# Shaping a minibinder for a phasin family protein

The target is a phasin family protein from a Gammaproteobacteria bacterium, or possibly one domain of it. Its binding site is an extended, mostly helical surface with both hydrophobic and polar side chains.

Target sequence: MNTMERQAALGREWFELNTGTLRRLAELQTEGVQKVFETNRTFAEKLPEVKDITSFMELQREYGEAMWNGFTEGMKANGEVLKEAVESAGELLRGAFATEEPKAPETTKKSAKPAAAKAAA

The binder has 88 residues and meets this site with two helices.

Starting binder sequence: NKKKKKKKKKKLKKLAKRDQKERKKAIKIALKILDKIEKILKKIGGVLPKLALVVVKNLKNQLKVIAKPLKAWFKKITKAIKKRDDND

Modelled complex:
């Protein structure tokens, strides 16, 4: 693989990482909203079953806690996706450095391929 | 004993209102922190800060989506308590 092909492959992988990560984050947003609606429905179904005043107070606390727990789970999921993206970006950068280092001397020896390609020769 | 029951119900409603206020405040503080992080990420620029901005936007949206139902729920609870008391 020559230098121009390697740069194109790296650019494609970077684009795929970015778009794949954005897609997953959009899915998490949808899942987060769905969780809020599910929690709201679950607790609305519980409300008619509660008969005494103290139980209404406990249901209110449970509702608020369920909503906040849903938020913290969403925060964790988003953080994990971002962490994986950072790790993948690091792997792409390490691959780019290994390619540019003398570990692939044949690409540098083969007449400085980037300059030759620019000369349209 | 209607008088004692009414006083207990009023105290419980006051505690419910305080809980609602505290949760609303927590959401507001969380949104303020996220706004500050968003400002910093916009100044940095680049691909990874842009992905982090999407995370911040997701979290802000979820907090906003929670805030309105949470307020409406407290109104439902308060109304339900009142209705049951009137029927007793």
């Amino acid at each position: 693989m020559n230098t121009m092909e390697r740069q194109a492959a790296l650019g494609r992988e970077w684009f795929e990482l970015n778009t794949g990560t954005l897609r997953r984050l959009a899915e998490l947003q949808t899942e987060g909203v769905q969780k809020v609606f599910e929690t709201n429905r679950t607790f609305a179904e519980k409300l008619p079953e509660v008969k005494d005043i103290t139980s209404f107070m406990e249901l209110q606390r449970e509702y608020g806690e369920a909503m906040w727990n849903g938020f913290t789970e969403g925060m964790k999921a988003n953080g994990e996706v971002l962490k994986e993206a950072v790790e993948s970006a690091g792997e792409l950068l390490r691959g780019a450095f290994a390619t540019e280092e003398p570990k692939a001397p044949e690409t540098t020896k083969k007449s400085a391929k980037p300059a030759a390609a620019k000369a349209a020769a | 004993n209607k008088k004692k029951k009414k006083k207990k119900k009023k105290k419980l409603k006051k505690l419910a209102k305080r809980d609602q206020k505290e949760r609303k405040k927590a959401i507001k503080i969380a949104l303020k922190i996220l706004d500050k992080i968003e400002k910093i990420l916009k100044k940095i620029g680049g691909v990874l800060p842009k992905l982090a901005l999407v995370v911040v936007k997701n979290l802000k949206n979820q907090l906003k989506v929670i805030a309105k139902p949470l307020k409406a729920w407290f109104k439902k609870i308060t109304k339900a308590i009142k209705k049951r008391d009137d029927n007793d």

Every structure here is a computed model, and every binding outcome is predicted from such models rather than measured. Each step changes the baseline, meaning the best binder so far.

## 1. Ala52→Thr and Asn58→Val

Do Ala52→Thr and Asn58→Val strengthen the binder's predicted hold?

Result: No, predicted binding gets far weaker, and the baseline stays.

Ala52 rests on target Leu82, while Asn58 touches target Gln29 and hydrogen-bonds to Asn78 and the Leu25 backbone. Valine's side chain cannot make those bonds, a plausible cost, but the variant has no reliable pose and either change could be responsible.

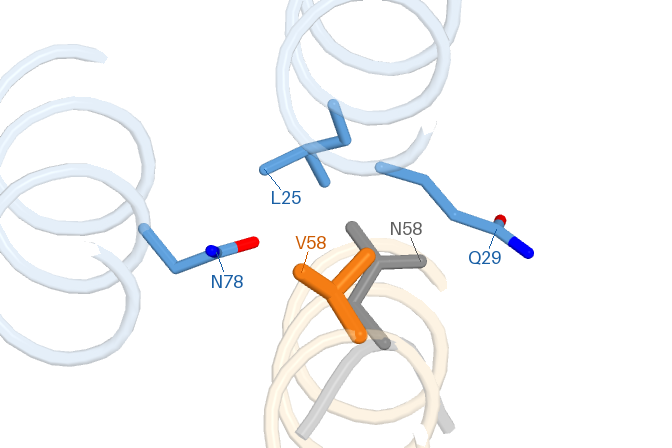
Asn58→Val overlaid on the baseline pose, with the old side chain gray, the new one orange, and target Leu25, Gln29 and Asn78 blue. Dashes in these pictures mark polar contacts in a single prediction; the discussion ignores those that don't recur across predictions.

## 2. Gln62→Leu, Pro69→Gln and Leu70→Ala

Are Gln62→Leu, Pro69→Gln and Leu70→Ala expected to enhance or reduce affinity?

Result: They are expected to enhance it, and all three enter the baseline.

Leu62 gives up a hydrogen bond to the target's Gly70 backbone, keeps Phe71 and adds Gly32. Gln69 lies against target Val36, Phe37 and Asn40, hydrogen-bonding to the last. Ala70 trades packing on target Tyr63 for a backbone hydrogen bond. Removing proline may also steady the helix, though no single change can take the credit.

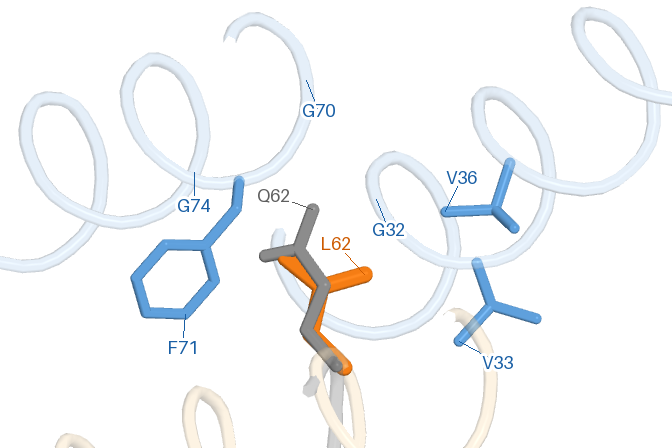
Gln62→Leu near target Gly32, Gly70 and Phe71.

## 3. Trp73→Tyr

Rank Trp73→Tyr against the baseline: which is predicted to bind more strongly?

Result: The variant is predicted to be stronger and becomes the baseline.

Both rings contact target Phe43, Leu47 and Tyr63 and hydrogen-bond to Gln60. Tyrosine touches target Ala44 in place of Leu59. The smaller ring may fit more comfortably while still offering a polar group.

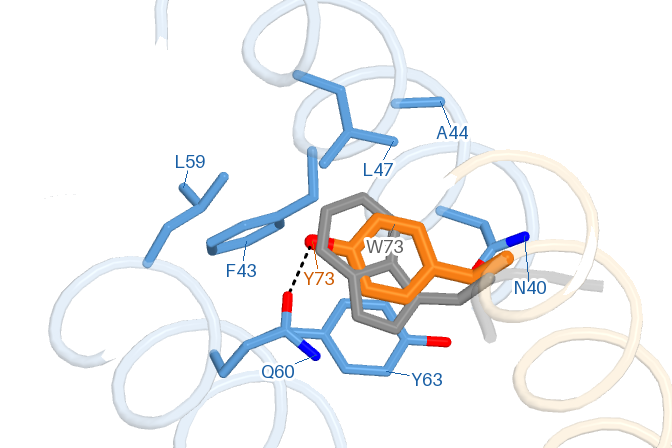
Trp73→Tyr among target Phe43, Ala44, Leu47, Leu59, Gln60 and Tyr63.

## 4. Tyr73→Arg

Can Tyr73→Arg be regarded as beneficial for engaging the target?

Result: No, it is predicted to make little difference, so tyrosine stays.

Arginine loses target Ala44 and Leu47 but keeps Phe43, Tyr63 and the Gln60 hydrogen bond, and adds a bond to the Phe43 backbone. A long side chain with a polar tip can apparently stand in for the ring.

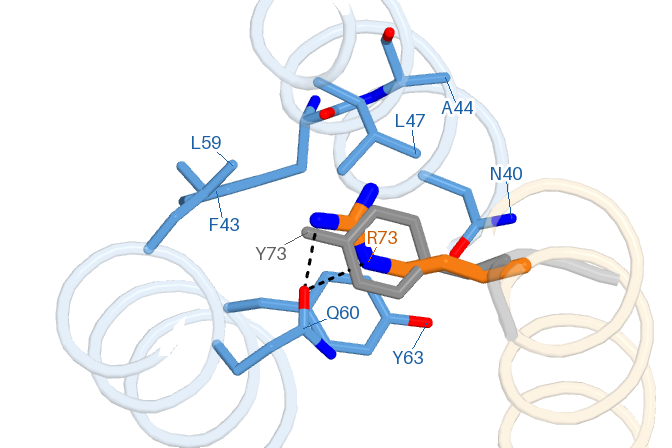
Tyr73→Arg beside target Phe43, Gln60 and Tyr63.

## 5. Asp19→Tyr and Tyr73→Leu

Do Asp19→Tyr and Tyr73→Leu tighten the modelled grip?

Result: No, predicted binding is much weaker, and both are dropped.

Tyr19 leans on target Gln60, which aspartate only grazes. Leu73 loses both target Leu47 and the Gln60 hydrogen bond, and binder Arg23 loses its bond to that glutamine's backbone. Replacing polar interactions with packing may suit this spot poorly.

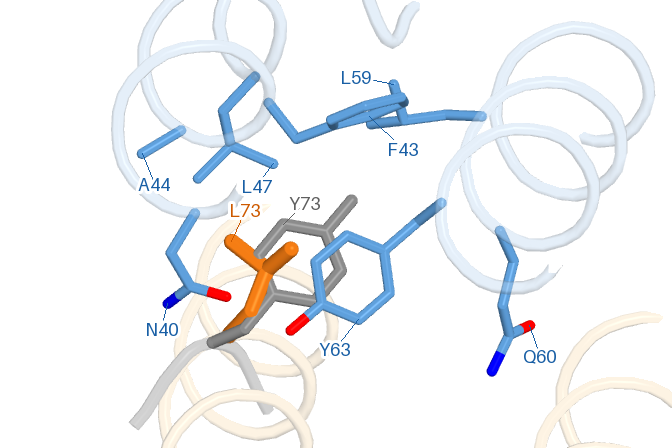
Tyr73→Leu with target Phe43, Leu47, Gln60 and Tyr63.

## 6. Val54→Ile and Ala70→Ile

Are Val54→Ile and Ala70→Ile expected to raise or lower affinity?

Result: They are expected to do neither, and the baseline stands.

Ile54 keeps target Leu25 but loses Leu22. Ile70 settles against target Tyr63, which alanine only brushes, while binder Arg23 loses contact with that ring. The extra bulk seems merely to redistribute the packing.

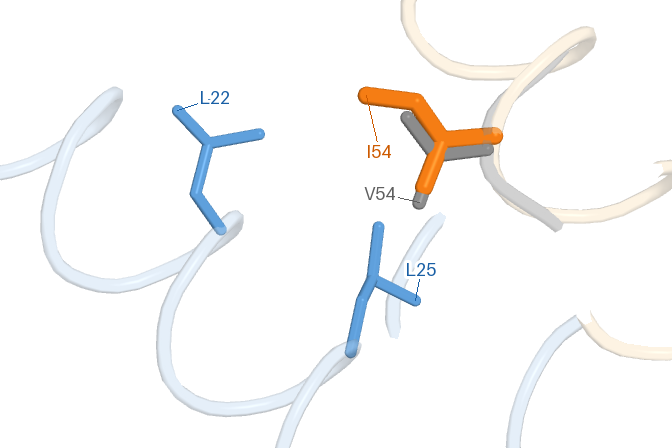
Val54→Ile next to target Leu22 and Leu25.

## 7. Gln69→Asp

Which is predicted to bind more strongly, Gln69→Asp or the baseline?

Result: The baseline is predicted to be stronger, so glutamine stays.

Aspartate still contacts target Val36, Phe37 and Asn40 and keeps the backbone hydrogen bond, but the side-chain bond to Asn40 disappears. A shorter, charged group probably suits this partly hydrophobic patch less well than a neutral amide.

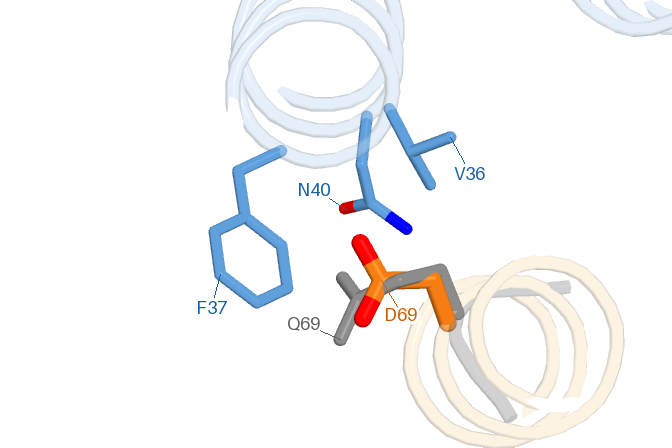
Gln69→Asp facing target Val36, Phe37 and Asn40.

## 8. Val65→Met and Tyr73→Val

Can Val65→Met and Tyr73→Val be considered helpful for target engagement?

Result: No, they are predicted to be very detrimental, and neither is kept.

Met65 covers target Val33, Val36 and Phe37, just as valine does. Val73 retains only target Tyr63, losing Phe43, Ala44, Leu47 and the Gln60 bond. Valine is probably too short for this pocket, although methionine may share the blame.

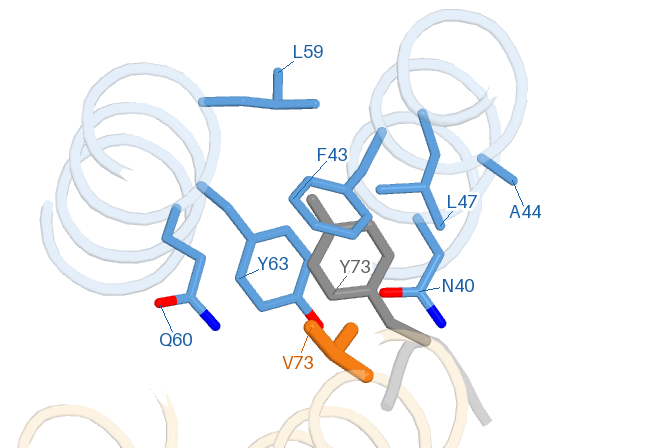
Tyr73→Val amid target Phe43, Ala44, Leu47, Gln60 and Tyr63.

## 9. Lys11→Arg, Val47→Leu and Tyr73→Leu

Do Lys11→Arg, Val47→Leu and Tyr73→Leu strengthen predicted binding?

Result: No, computed binding falls sharply, leaving the baseline in place.

Arg11 keeps lysine's contact with target Ile53, and binder Leu47 gains packing against target Trp14 and Asn18. Leu73 again loses target Leu47 and the Gln60 bond. Its return in a poor variant casts suspicion on it without isolating its effect.

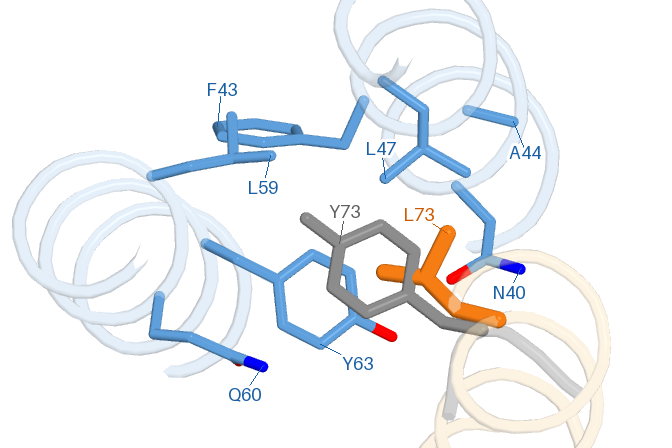
Tyr73→Leu near target Phe43, Ala44, Gln60 and Tyr63.

## 10. Arg23→Leu, Gln69→Ile and Lys76→Ile

Are Arg23→Leu, Gln69→Ile and Lys76→Ile expected to enhance or reduce affinity?

Result: They are expected to reduce it greatly and are set aside.

In the baseline, Arg23 hydrogen-bonds to the target's Gln60 backbone, Gln69 bonds to target Asn40, and Lys76 skims target Ala44 and Leu47. Hydrocarbon side chains cannot replace those bonds. That may explain the drop, but the variant's placement is too uncertain to check.

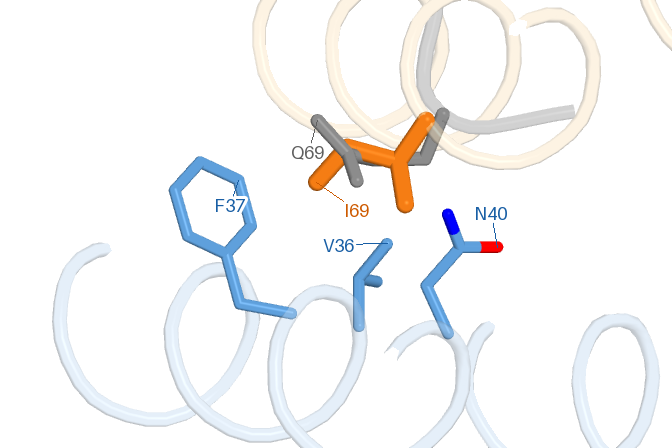
Gln69→Ile overlaid on the baseline pose, with target Val36, Phe37 and Asn40.

## 11. Arg23→Phe, Leu51→Gln and Ile66→Val

How does a variant with Arg23→Phe, Leu51→Gln and Ile66→Val rank against the baseline?

Result: The baseline is predicted to bind far more strongly and is retained.

The variant yields no dependable pose, so only the old contacts offer clues. Glutamine brings polarity where Leu51 meets target Thr21 and Leu22, and valine shortens the side chain covering target Val36, Met67 and Phe71. Phe23 cannot make arginine's hydrogen bond. Any of these could matter.

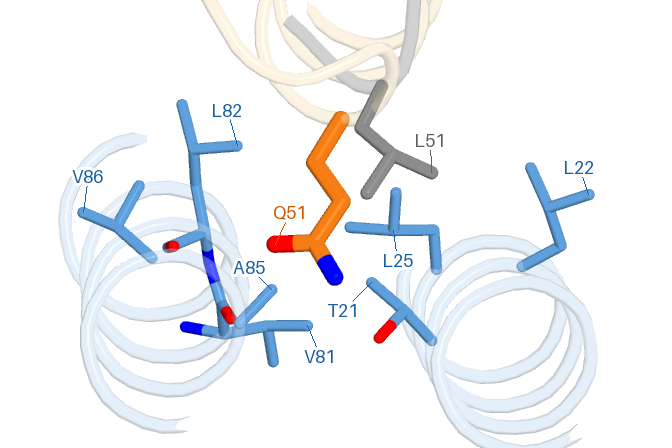
Leu51→Gln overlaid on the baseline pose, near target Thr21, Leu22 and Leu82.

## 12. Val47→Ile and Tyr73→Phe

Can Val47→Ile and Tyr73→Phe be regarded as beneficial?

Result: No, they are predicted to be detrimental and are not adopted.

Ile47 makes only glancing contact with target Trp14 and Asn18. Phe73 keeps most of tyrosine's packing, exchanging target Ala44 for Leu59, but has no hydroxyl to bond with Gln60. This suggests that a polar group helps here, though the two changes are not separated.

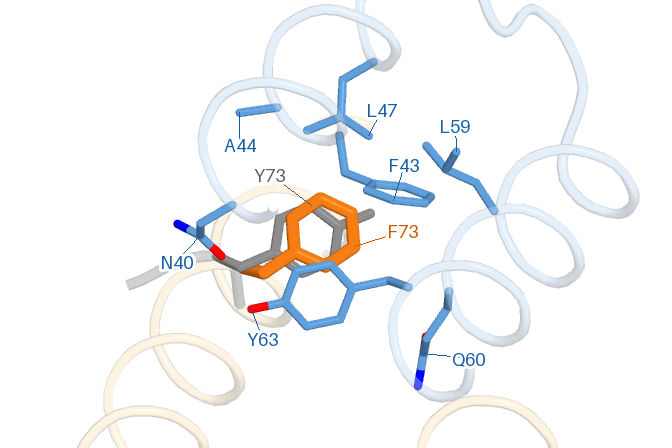
Tyr73→Phe among target Phe43, Leu47, Leu59, Gln60 and Tyr63.

## 13. Leu12→Val, Arg23→Lys and Ala70→Arg

Do Leu12→Val, Arg23→Lys and Ala70→Arg firm up the modelled hold?

Result: No, predicted binding stays roughly level, and the baseline is unchanged.

Val12 keeps target Phe56 but loses Ile53, and Lys23 makes no lasting contact. Meanwhile Arg70 lies on target Tyr63, and binder Lys76 and Arg84 gain contacts of their own. Gains may offset losses, and Arg23's hydrogen bond looks dispensable in this combination.

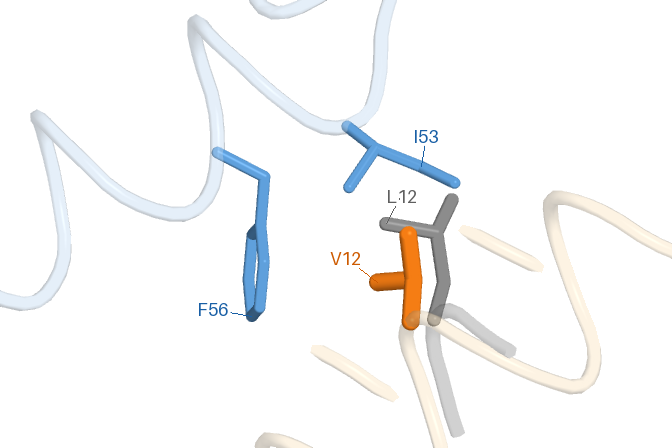
Leu12→Val beside target Ile53 and Phe56.

## 14. Val54→Trp and Leu63→Trp

Are Val54→Trp and Leu63→Trp expected to raise or lower affinity?

Result: They are expected to lower it steeply, and both are discarded.

Val54 sits against target Leu22 and Leu25, and Leu63 against target Phe71. Large indole rings may crowd one or both places, but the variant cannot be positioned reliably enough to tell.

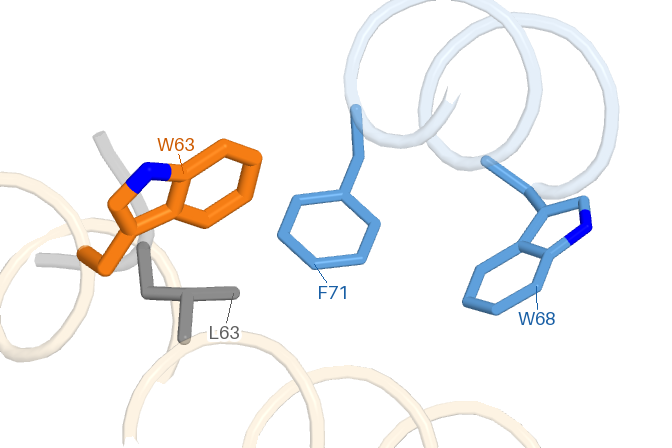
Leu63→Trp near target Trp68 and Phe71.

## 15. Ala26→Lys and Phe74→Tyr

Rank Ala26→Lys plus Phe74→Tyr against the baseline: which is predicted to bind more strongly?

Result: The variant is computed to be stronger, and both changes carry forward.

Neither position touches the target consistently, before or after, so contacts do not explain the gain. More polar side chains might favor the binder's own fold or surface.

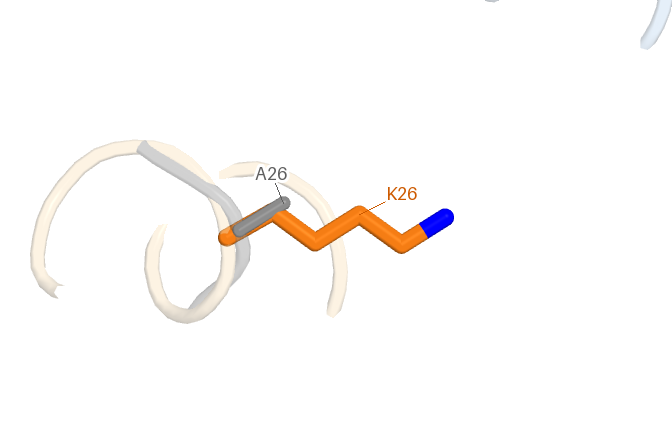
Ala26→Lys, with no target residue close enough to draw.

## 16. Leu15→Ile and Val55→Ala

Can Leu15→Ile and Val55→Ala be counted as beneficial for engagement?

Result: Yes, they are predicted to be beneficial and join the baseline.

Ile15 turns faint contacts with target Phe56 and Met57 into packing. Ala55 loses target Leu25 but keeps Asn78 and Leu82, while binder Leu48, Ala52 and Leu59 gain target Ala89, Leu82 and Gly74, respectively. Alanine may let the helix settle closer, though either change could drive the gain. Binder Tyr73 loses its bond to target Gln60, so that bond appears not to be essential.

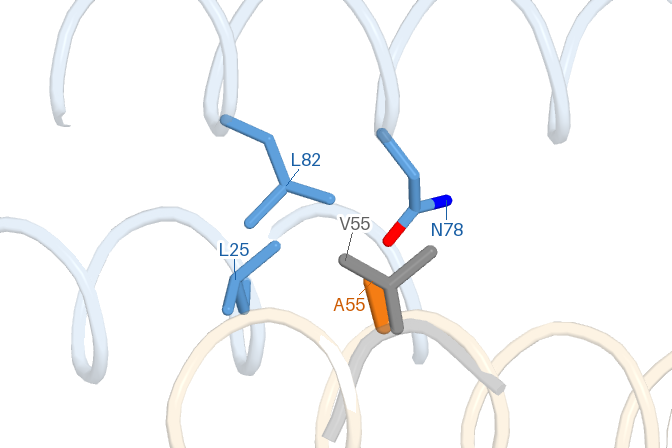
Val55→Ala with target Leu25, Asn78 and Leu82.

## 17. Lys83→Asn and Arg84→Leu

Do Lys83→Asn and Arg84→Leu strengthen the predicted hold?

Result: No, predicted binding is about the same, and neither is kept.

Binder position 83 has no stable contact either way. Leu84 gives up arginine's hydrogen bond to the target's Val50 backbone, which suggests that this peripheral bond contributes little.

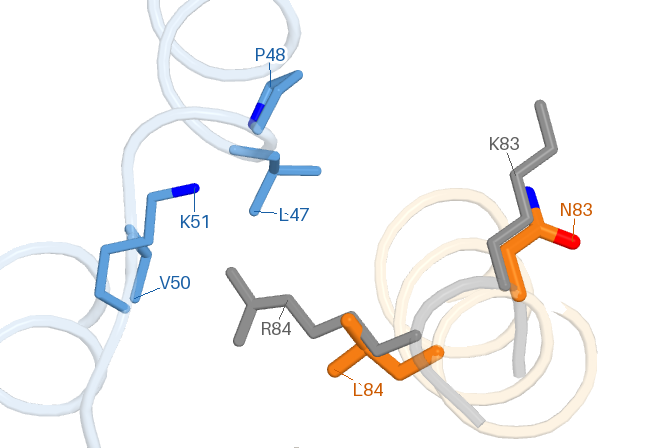
Lys83→Asn and Arg84→Leu near target Leu47, Pro48, Val50 and Lys51.

## 18. Leu12→Met

Is Leu12→Met expected to enhance or reduce affinity?

Result: It is expected to do neither, so leucine stays.

Methionine keeps target Ile53 and Phe56 and also reaches Asp52. A nonpolar side chain presumably gains little from touching a charged residue.

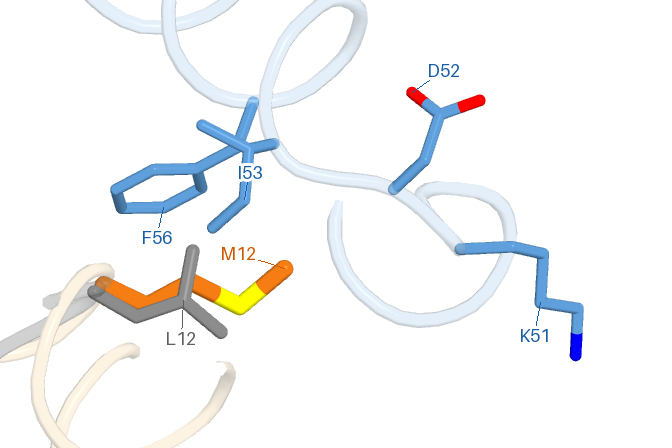
Leu12→Met beside target Asp52, Ile53 and Phe56.

## 19. Asp19→Gln, Leu63→Trp and Ala70→Val

Which is predicted to bind more strongly, the baseline or a variant with Asp19→Gln, Leu63→Trp and Ala70→Val?

Result: The baseline is predicted to be far stronger and remains.

Gln19 touches target Gln60 without the hydrogen bond that aspartate now makes. Trp63 adds target Trp68 to its Phe71 contact, and Val70 meets target Tyr63. However, binder Ala16 and Leu59 lose target Phe56 and Gly74, respectively. The missing bond, the added bulk or both may be responsible.

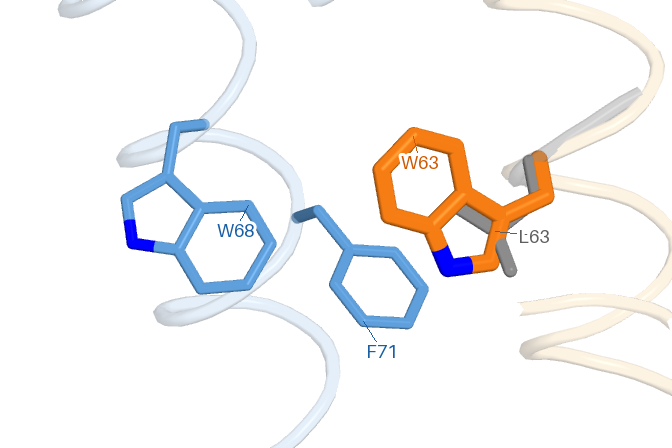
Leu63→Trp alongside target Trp68 and Phe71.

## What this target wants from a binder

The best design is the baseline from step 16, predicted to bind far better than the start. It carries Leu15→Ile, Ala26→Lys, Val55→Ala, Gln62→Leu, Pro69→Gln, Leu70→Ala, Trp73→Tyr and Phe74→Tyr.

Final binder sequence: NKKKKKKKKKKLKKIAKRDQKERKKKIKIALKILDKIEKILKKIGGVLPKLALVAVKNLKNLLKVIAKQAKAYYKKITKAIKKRDDND

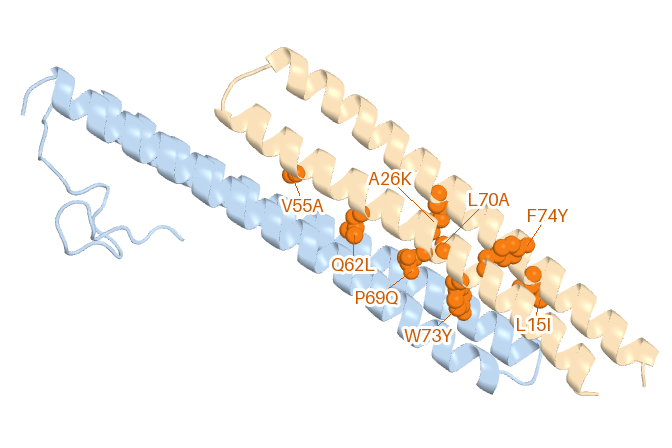
The final complex, with the target pale blue, the binder pale orange and side chains that differ from the start as orange spheres.

The predictions favor a long aliphatic face on the binder's second helix, formed by Leu48, Leu51, Val54, Leu59, Leu62, Leu63, Val65, Ile66 and Ile77, with alanine sufficient at 52, 55 and 70. On the first helix, Leu12 and Ile15 cover the target's Ile53, Phe56 and Met57 patch.

They also favor polar partners for the target's amides: binder Gln69 for target Asn40 and, less certainly, binder Asn58 for target Asn78 and binder Asp19 for target Gln60. Binder position 73 does best with a long, polar-tipped side chain, tyrosine or arginine, against target Phe43 and Tyr63.

The predictions disfavor aspartate at binder position 69. From combined changes only, they also argue against purely hydrophobic residues at 23, 58 and 73, glutamine at 51, and tryptophan at 54 or 63.